# Reading a minibinder interface on the SurA PpiC domain

A proline in a surface loop is the landmark of this site, its nonpolar ring set among charged and aromatic neighbours. It belongs to our target, the PpiC domain of the chaperone SurA from Colwellia psychrerythraea. The structures and binding effects described here are model predictions, so experiments might show something different.

Target sequence: VEEVKASHILIKPSIILSDEKAKSLLQGFLNQIDAGEATFEELAKEHSEGPTSVRGGDLGWADPKNYDPAFTEALATMKKGGYHKPFRSSFGWHIIKLED

Starting minibinder, 75 residues: SKMSLAEIKAKRAALAKYKPKLGPDGQEIFDENNARLDENFARVEKGVDPEASLAEAQKVANLQEDFVKMMFGNS

Structure prediction before any mutation:
Amino acid sequence: VEEVKASHILIKPSIILSDEKAKSLLQGFLNQIDAGEATFEELAKEHSEGPTSVRGGDLGWADPKNYDPAFTEALATMKKGGYHKPFRSSFGWHIIKLED
Amino acid sequence: SKMSLAEIKAKRAALAKYKPKLGPDGQEIFDENNARLDENFARVEKGVDPEASLAEAQKVANLQEDFVKMMFGNS
Repeated sequence: VEEVKASHILIKPSIILSDEKAKSLLQGFLNQIDAGEATFEELAKEHSEGPTSVRGGDLGWADPKNYDPAFTEALATMKKGGYHKPFRSSFGWHIIKLED
Repeated sequence: SKMSLAEIKAKRAALAKYKPKLGPDGQEIFDENNARLDENFARVEKGVDPEASLAEAQKVANLQEDFVKMMFGNS
């Protein structure tokens, strides 16, 4: 079984945070990471509403075929060490870091 | 919407069947969330900041549910 080690940040739209703002916030995080102003893990701990925010967004080693379909599709386009642009799932908006 | 302590415990119980299906890293994450639930359940039952502890328990139970759904969304 081919596994990947990925991390994610989730921002959930709500009545006070539109889809467009959630997507924009995540793009801002990627821009900060690219500029060296923050790490993915710092932003996950501070901002992520995902289930592993306290672990820096780390989802551990897992078979990507078992993930939610939106994750599986996003991961299939990524290279080791890369980041995925903001994408929507039934959970809200995400960015992913693919470590391995 | 707000959940009672009993409803949160029922959600925790309904999720228990998914732990054996996770790999080692996933089981560790699952156990960490359950430990957080145990801590907040104990605080609610002892009356230690019960409203805040109940809210935190609900948050953690919802996080556990999201984790399972993310990890097994294609199963």

The binder meets the target through its second and third helices and the loop that follows. Every substitution is in the binder, and each mutant is built on and compared with the best design so far.

## M71I

Binder Met71, in helix 3, rests against target Tyr67. Does M71I push the predicted affinity up or down?

Result: Down, so Met71 stays. Ile71 touches target Tyr67 and Ala62, but binder Asn74 loses a backbone hydrogen bond with that tyrosine. A side chain that branches near the backbone may shift the binder's tail.

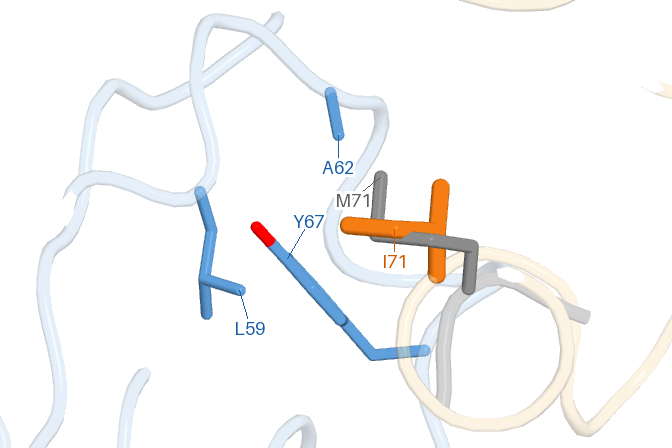
M71I beside target Leu59, Ala62 and Tyr67, with the old side chain gray, the new one orange and target residues blue. Dashes in these pictures mark polar contacts in a single prediction; the text counts only contacts that most of the models share.

## F67V

Binder Phe67, in helix 3, lies across target Pro51, Thr52 and Leu59. Is the F67V mutant expected to keep, gain or lose binding?

Result: Likely to lose a great deal, and Phe67 stays. The mutant cannot be placed reliably on the target. Valine may be too short to reach this patch, and it is also a poor helix former.

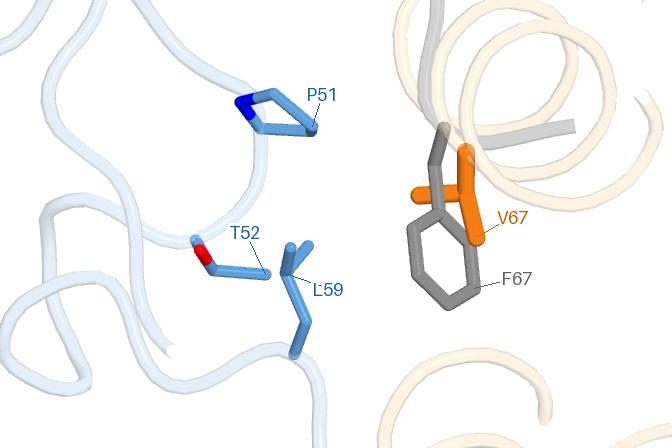
F67V with target Pro51, Thr52 and Leu59.

## F67W and M71L

Binder Phe67 covers the patch around target Pro51, while binder Met71 meets target Tyr67. Suppose F67W and M71L are introduced together. What happens to predicted binding?

Result: It probably weakens sharply, and neither is kept. No dependable model of the complex emerges. Tryptophan may be too bulky here, but the leucine could equally be responsible.

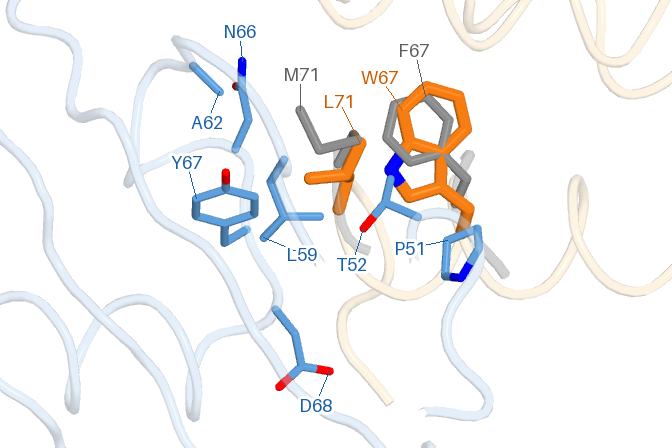
F67W and M71L with target residues including Pro51, Leu59 and Tyr67.

## K69Q

Binder Lys69, in helix 3, leans on target Phe91. Which way does K69Q move the computed affinity?

Result: Neither way, it seems, and Lys69 stays. Gln69 still touches target Phe91, suggesting that this contact needs the side chain's carbon stem more than its charge. Binder Asn74 loses hydrogen bonds to the backbone of target Lys65, Asn66 and Tyr67 at no evident cost.

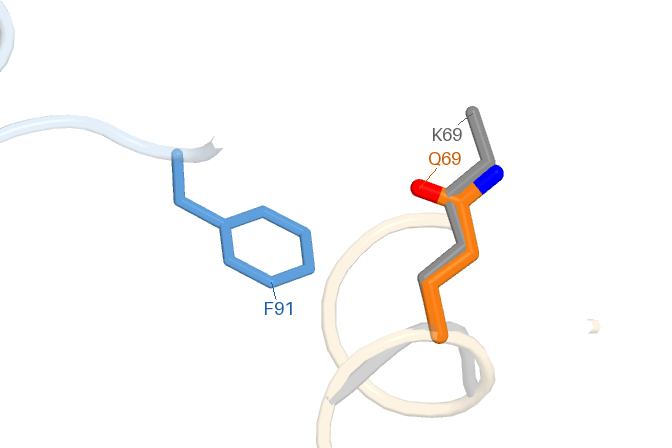
K69Q beside target Phe91.

## M71F

Binder Met71 offers target Tyr67 a flexible chain, which M71F exchanges for an aromatic ring. Would you expect this mutant to keep, gain or lose binding?

Result: It is predicted to lose binding and is set aside. The ring reaches target Ala62, Asn66 and Tyr67, and binder Met70 gains contact with target Leu59. However, binder Gly73 and Asn74 lose their backbone hydrogen bonds with target Asn66, so the added bulk may displace the tail.

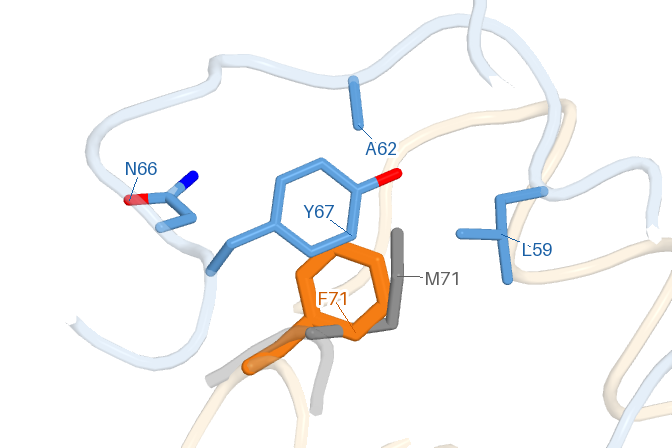
M71F with target Leu59, Ala62, Asn66 and Tyr67.

## F72M

Binder Phe72, at the end of helix 3, only grazes target Asn66. If F72M is introduced, what becomes of the modelled binding?

Result: It improves greatly, and this mutant becomes the best design so far. Met72 is just as peripheral, so its own contacts do not explain the gain. Elsewhere, binder Asp25 now lies against target Trp61 and binder Met71 reaches target Leu59, although a tail hydrogen bond is lost. Removing the ring may let the helices settle differently.

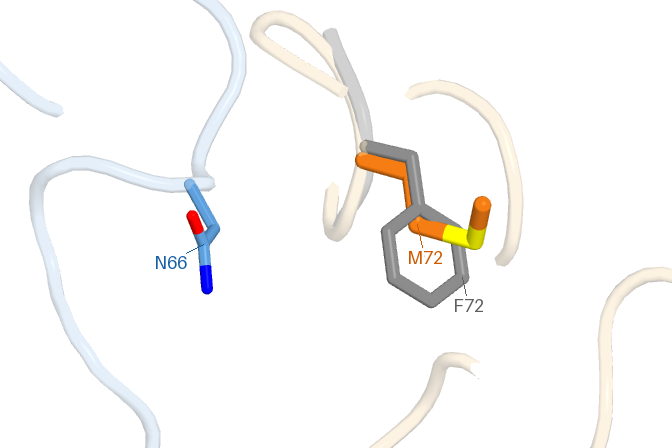
F72M beside target Asn66.

## I29L and F67K

Binder Ile29, in helix 2, contacts target Thr52, Arg55 and Leu59, sharing the threonine and leucine with binder Phe67. Do I29L and F67K together raise or lower the predicted affinity?

Result: They lower it steeply, and both are discarded. The binder's placement becomes uncertain. Putting a charged lysine against a largely nonpolar patch is a plausible cause, though its effect is not separated from that of I29L.

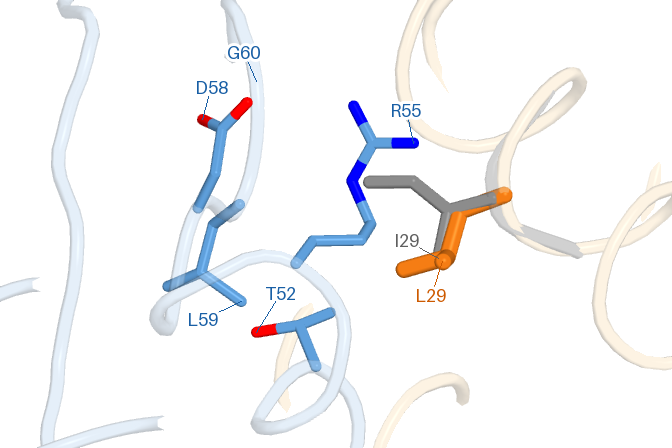
I29L, with the mutant laid onto the earlier design's pose, near target Thr52, Arg55 and Leu59.

## I29D and M71W

Binder Ile29 and Met71 now both touch target Leu59 from different helices. Is a mutant with I29D and M71W expected to keep, gain or lose binding?

Result: Likely to lose heavily, so neither is carried forward. There is no trustworthy bound structure to inspect. Aspartate may bring charge into a nonpolar contact, tryptophan may crowd the tail, or both.

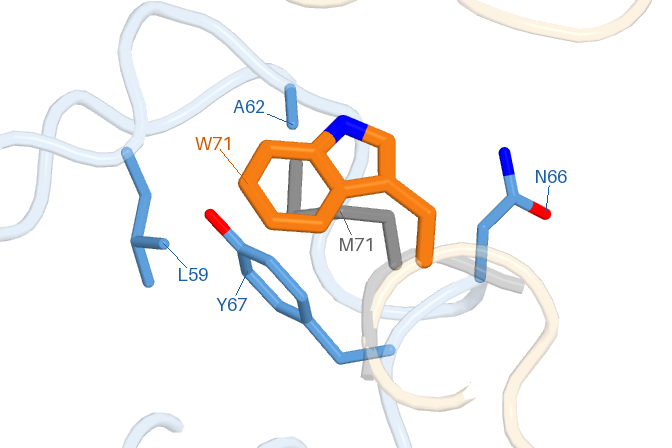
M71W, with the mutant laid onto the earlier design's pose, near target Leu59, Ala62, Asn66 and Tyr67.

## D25S and I29A

In helix 2, binder Asp25 sits against target Gly60 and Trp61 and hydrogen bonds to the latter's backbone. Binder Ile29 spans target Thr52, Arg55 and Leu59. Suppose we make D25S and I29A. How does predicted binding respond?

Result: It weakens greatly, and the original residues stay. Ser25 only skims the target, without the hydrogen bond, while Ala29 retains just target Arg55. Shortening both side chains probably loosens the hold of helix 2, though their shares are unknown.

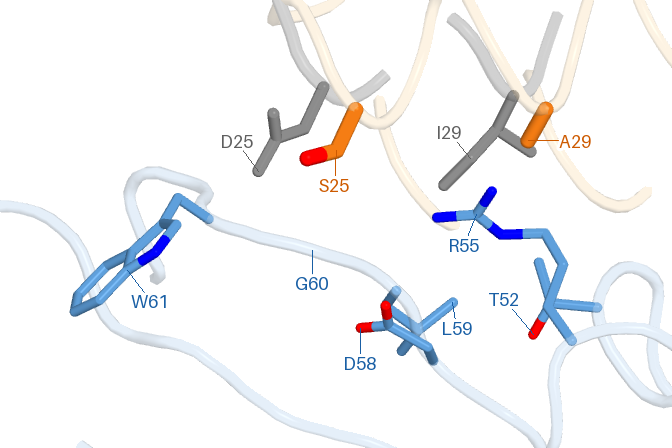
D25S and I29A with target residues including Thr52, Arg55, Leu59 and Trp61.

## M71L

Binder Met71 bridges target Leu59 and Tyr67. Does M71L on its own send the computed affinity up or down?

Result: Far down, so Met71 remains. Leu71 keeps target Tyr67 but misses Leu59, and binder Asn74 loses its hold on target Asn66. Binder Met70 does gain contact with target Phe71. Leucine resembles methionine in size, so reach and flexibility seem to be the issue.

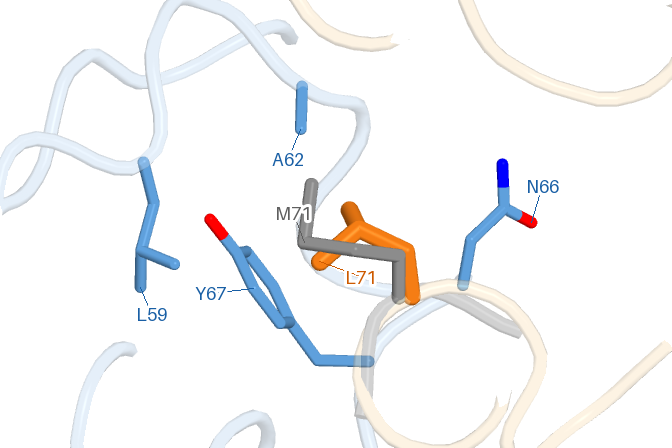
M71L with target Leu59, Ala62, Asn66 and Tyr67.

## L63Q and G73N

Binder Leu63, in helix 3, touches target Pro51, and binder Gly73, in the tail, bonds backbone to backbone with target Asn66. Should we expect L63Q with G73N to keep, gain or lose binding?

Result: Likely to keep it, and the best design so far is unchanged. Gln63 retains the proline contact and adds a hydrogen bond to the backbone of target Gly50. Asn73 keeps the backbone bond and also nestles against target Asn66, but binder Asn74 loses its own backbone bond there. The gains and losses may cancel.

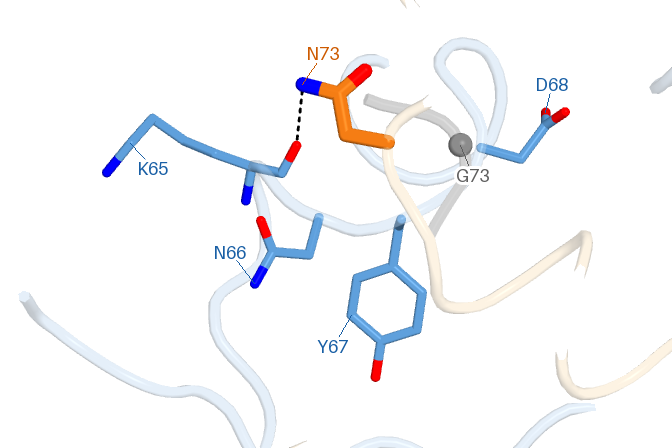
G73N with target Lys65, Asn66, Tyr67 and Asp68.

## M70H

Binder Met70, in helix 3, fits among target His8, Pro51 and Phe91, while its backbone bonds to that of target Asp68. Imagine introducing M70H. What happens to the modelled binding?

Result: It probably weakens severely, and Met70 stays. The mutant finds no convincing position on the target. A rigid, polar ring may be a poor match for this mostly nonpolar pocket.

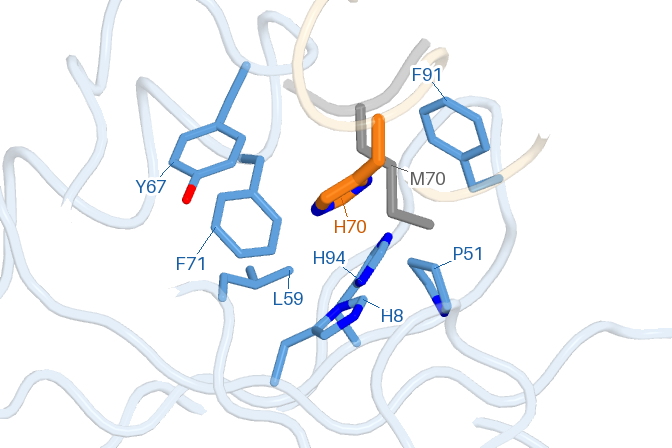
M70H with target residues including His8, Pro51, Phe71 and Phe91.

## M70Q and N74M

Binder Met70 occupies that same pocket, and binder Asn74 hydrogen bonds along the target backbone from Lys65 to Tyr67. Do M70Q and N74M move the predicted affinity up or down?

Result: Down by a wide margin, and neither is kept. The bound arrangement is too uncertain to read. Burying a polar amide at position 70 could be costly, in line with the histidine mutant, but losing the asparagine side chain may contribute.

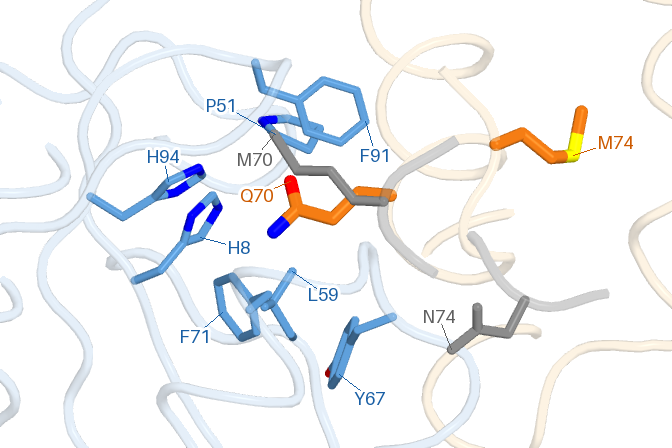
M70Q and N74M with target residues including His8, Pro51, Tyr67 and Phe91.

## L63Q and M72L

Binder Leu63 rests on target Pro51, while binder Met72 hardly reaches target Asn66. Is the mutant combining L63Q and M72L expected to keep, gain or lose binding?

Result: Likely to gain, and both enter the best design so far. Gln63 again touches target Pro51 and bonds to the backbone of target Gly50, while Leu72 stays at the margin. The hydrogen bond may help, but L63Q brings no net benefit when paired with G73N, so neither substitution can take sole credit.

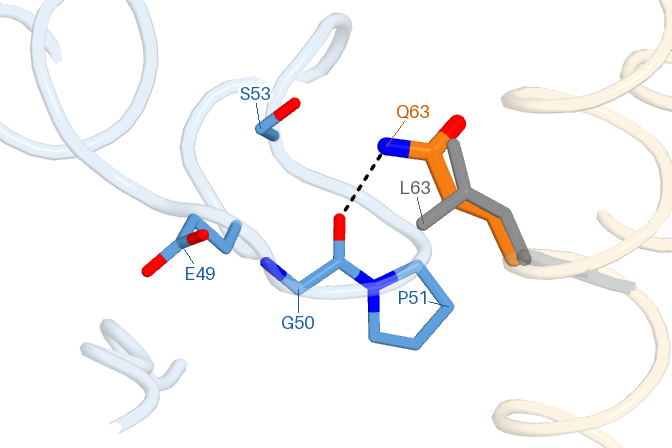
L63Q with target Glu49, Gly50, Pro51 and Ser53.

## F67L and M70I

Binder Phe67 covers target Pro51, Thr52 and Leu59, and binder Met70 now meets target His8, Pro51, Phe71 and Phe91. Suppose F67L and M70I are introduced. What happens to predicted binding?

Result: It likely improves, and both are carried forward. Leu67 touches only target Pro51. Ile70 gives up target His8 but keeps its other partners and the backbone bond to target Asp68. Binder Asp25 and Asn74 also shed contacts, so the contacts do not explain the improvement. Perhaps these side chains, a helical turn apart, fit together with less strain.

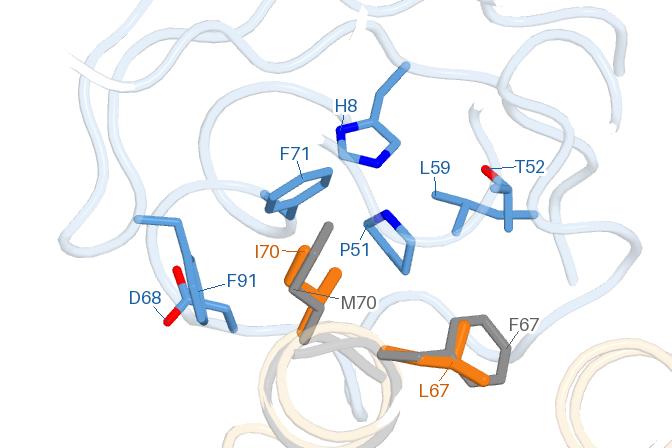
F67L and M70I with target residues including His8, Pro51, Phe71 and Phe91.

## N40L and Q58R

Binder Asn40, in helix 2, and Gln58, in helix 3, make no lasting contact with the target. Do N40L and Q58R push the computed affinity up or down?

Result: Down, so both are left behind. Neither new residue engages the target steadily, but binder Arg36 loses contact with target Val54. The effect is presumably indirect, perhaps through the way the helices sit together.

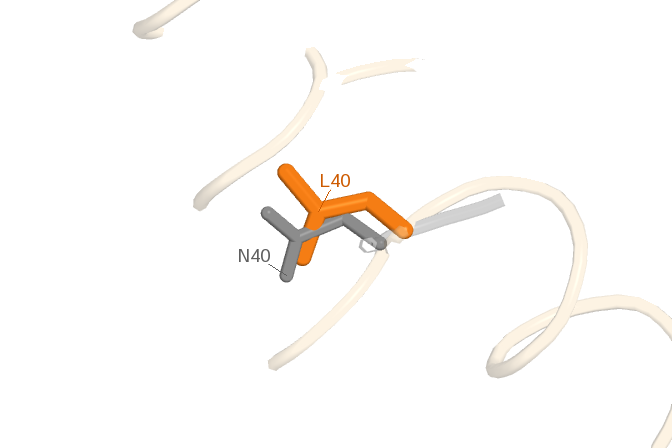
N40L, with no target residue close enough to be drawn.

## D66E and L72D

Binder Asp66, in helix 3, forms a salt bridge with target Lys12 and touches target Phe91. Binder Leu72 just brushes target Asn66. With D66E and L72D, do you expect binding to hold, rise or fall?

Result: It is predicted to fall a long way, and neither is kept. Glu66 preserves the salt bridge but trades target Phe91 for Pro51, while Asp72 remains peripheral. The longer acid may fit less well, or aspartate may unsettle the end of the helix.

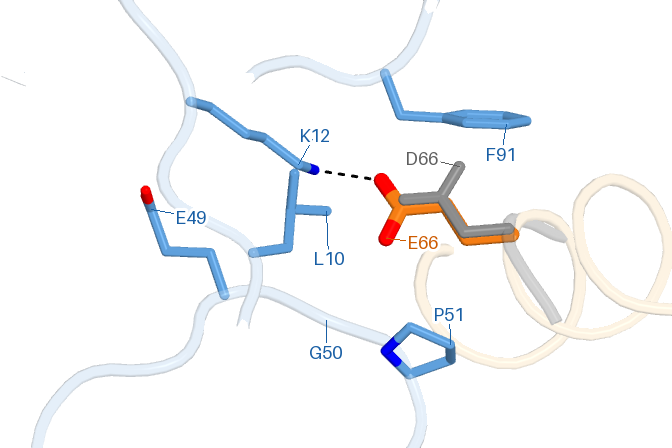
D66E with target residues including Lys12, Pro51 and Phe91.

## L67F and M71I

Binder Leu67 touches target Pro51, and binder Met71 spans target Leu59 and Tyr67. If L67F and M71I are introduced together, how does the modelled binding change?

Result: It probably weakens, so Leu67 and Met71 stay. The restored ring regains target Thr52 and Leu59, Ile71 adds target Ala62, and binder Asp25 lies against target Trp61 again. These extra contacts do not explain the decline. M71I is unfavorable alone in the starting design, which makes it a plausible contributor.

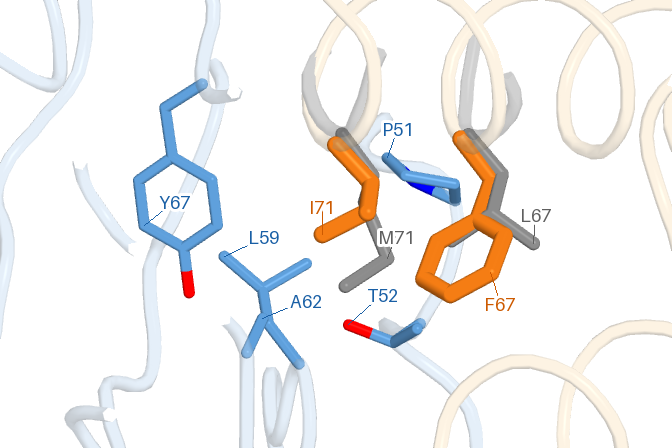
L67F and M71I with target Pro51, Thr52, Leu59, Ala62 and Tyr67.

## What this target wants from a binder

The best design overall differs from the start by L63Q, F67L, M70I and F72L. It is predicted to bind far better, with a confidently modelled interface.

Final sequence: SKMSLAEIKAKRAALAKYKPKLGPDGQEIFDENNARLDENFARVEKGVDPEASLAEAQKVANQQEDLVKIMLGNS

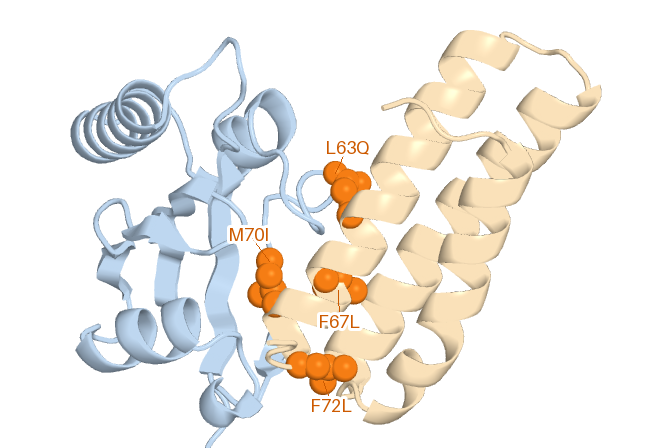
The whole final complex, with the target pale blue, the binder pale orange and side chains that differ from the start as orange spheres.

The predictions favor a nonpolar centre made of binder Ile29, Leu67, Ile70 and Met71, covering target Pro51, Leu59, Tyr67, Phe71 and Phe91. Binder Leu67 and Ile70 are supported as a pair. At binder position 71, flexible methionine is preferred over isoleucine, leucine and phenylalanine, even when a replacement touches more of the target.

Around this centre, the favored design keeps polar side chains with specific partners. Binder Asp25 and Gln63 hydrogen bond to the target backbone at Trp61 and Gly50, while binder Glu32 and Asp66 form salt bridges with target Arg55 and Lys12, though none is tested alone. Binder position 69 accepts lysine or glutamine, and the better designs carry methionine or leucine in place of phenylalanine at position 72.

The predictions argue against valine at binder position 67 and histidine at 70. Less directly, since the evidence comes from paired substitutions, they discourage charged or polar residues in the centre, tryptophan at 67 or 71, and shortening positions 25 and 29 together.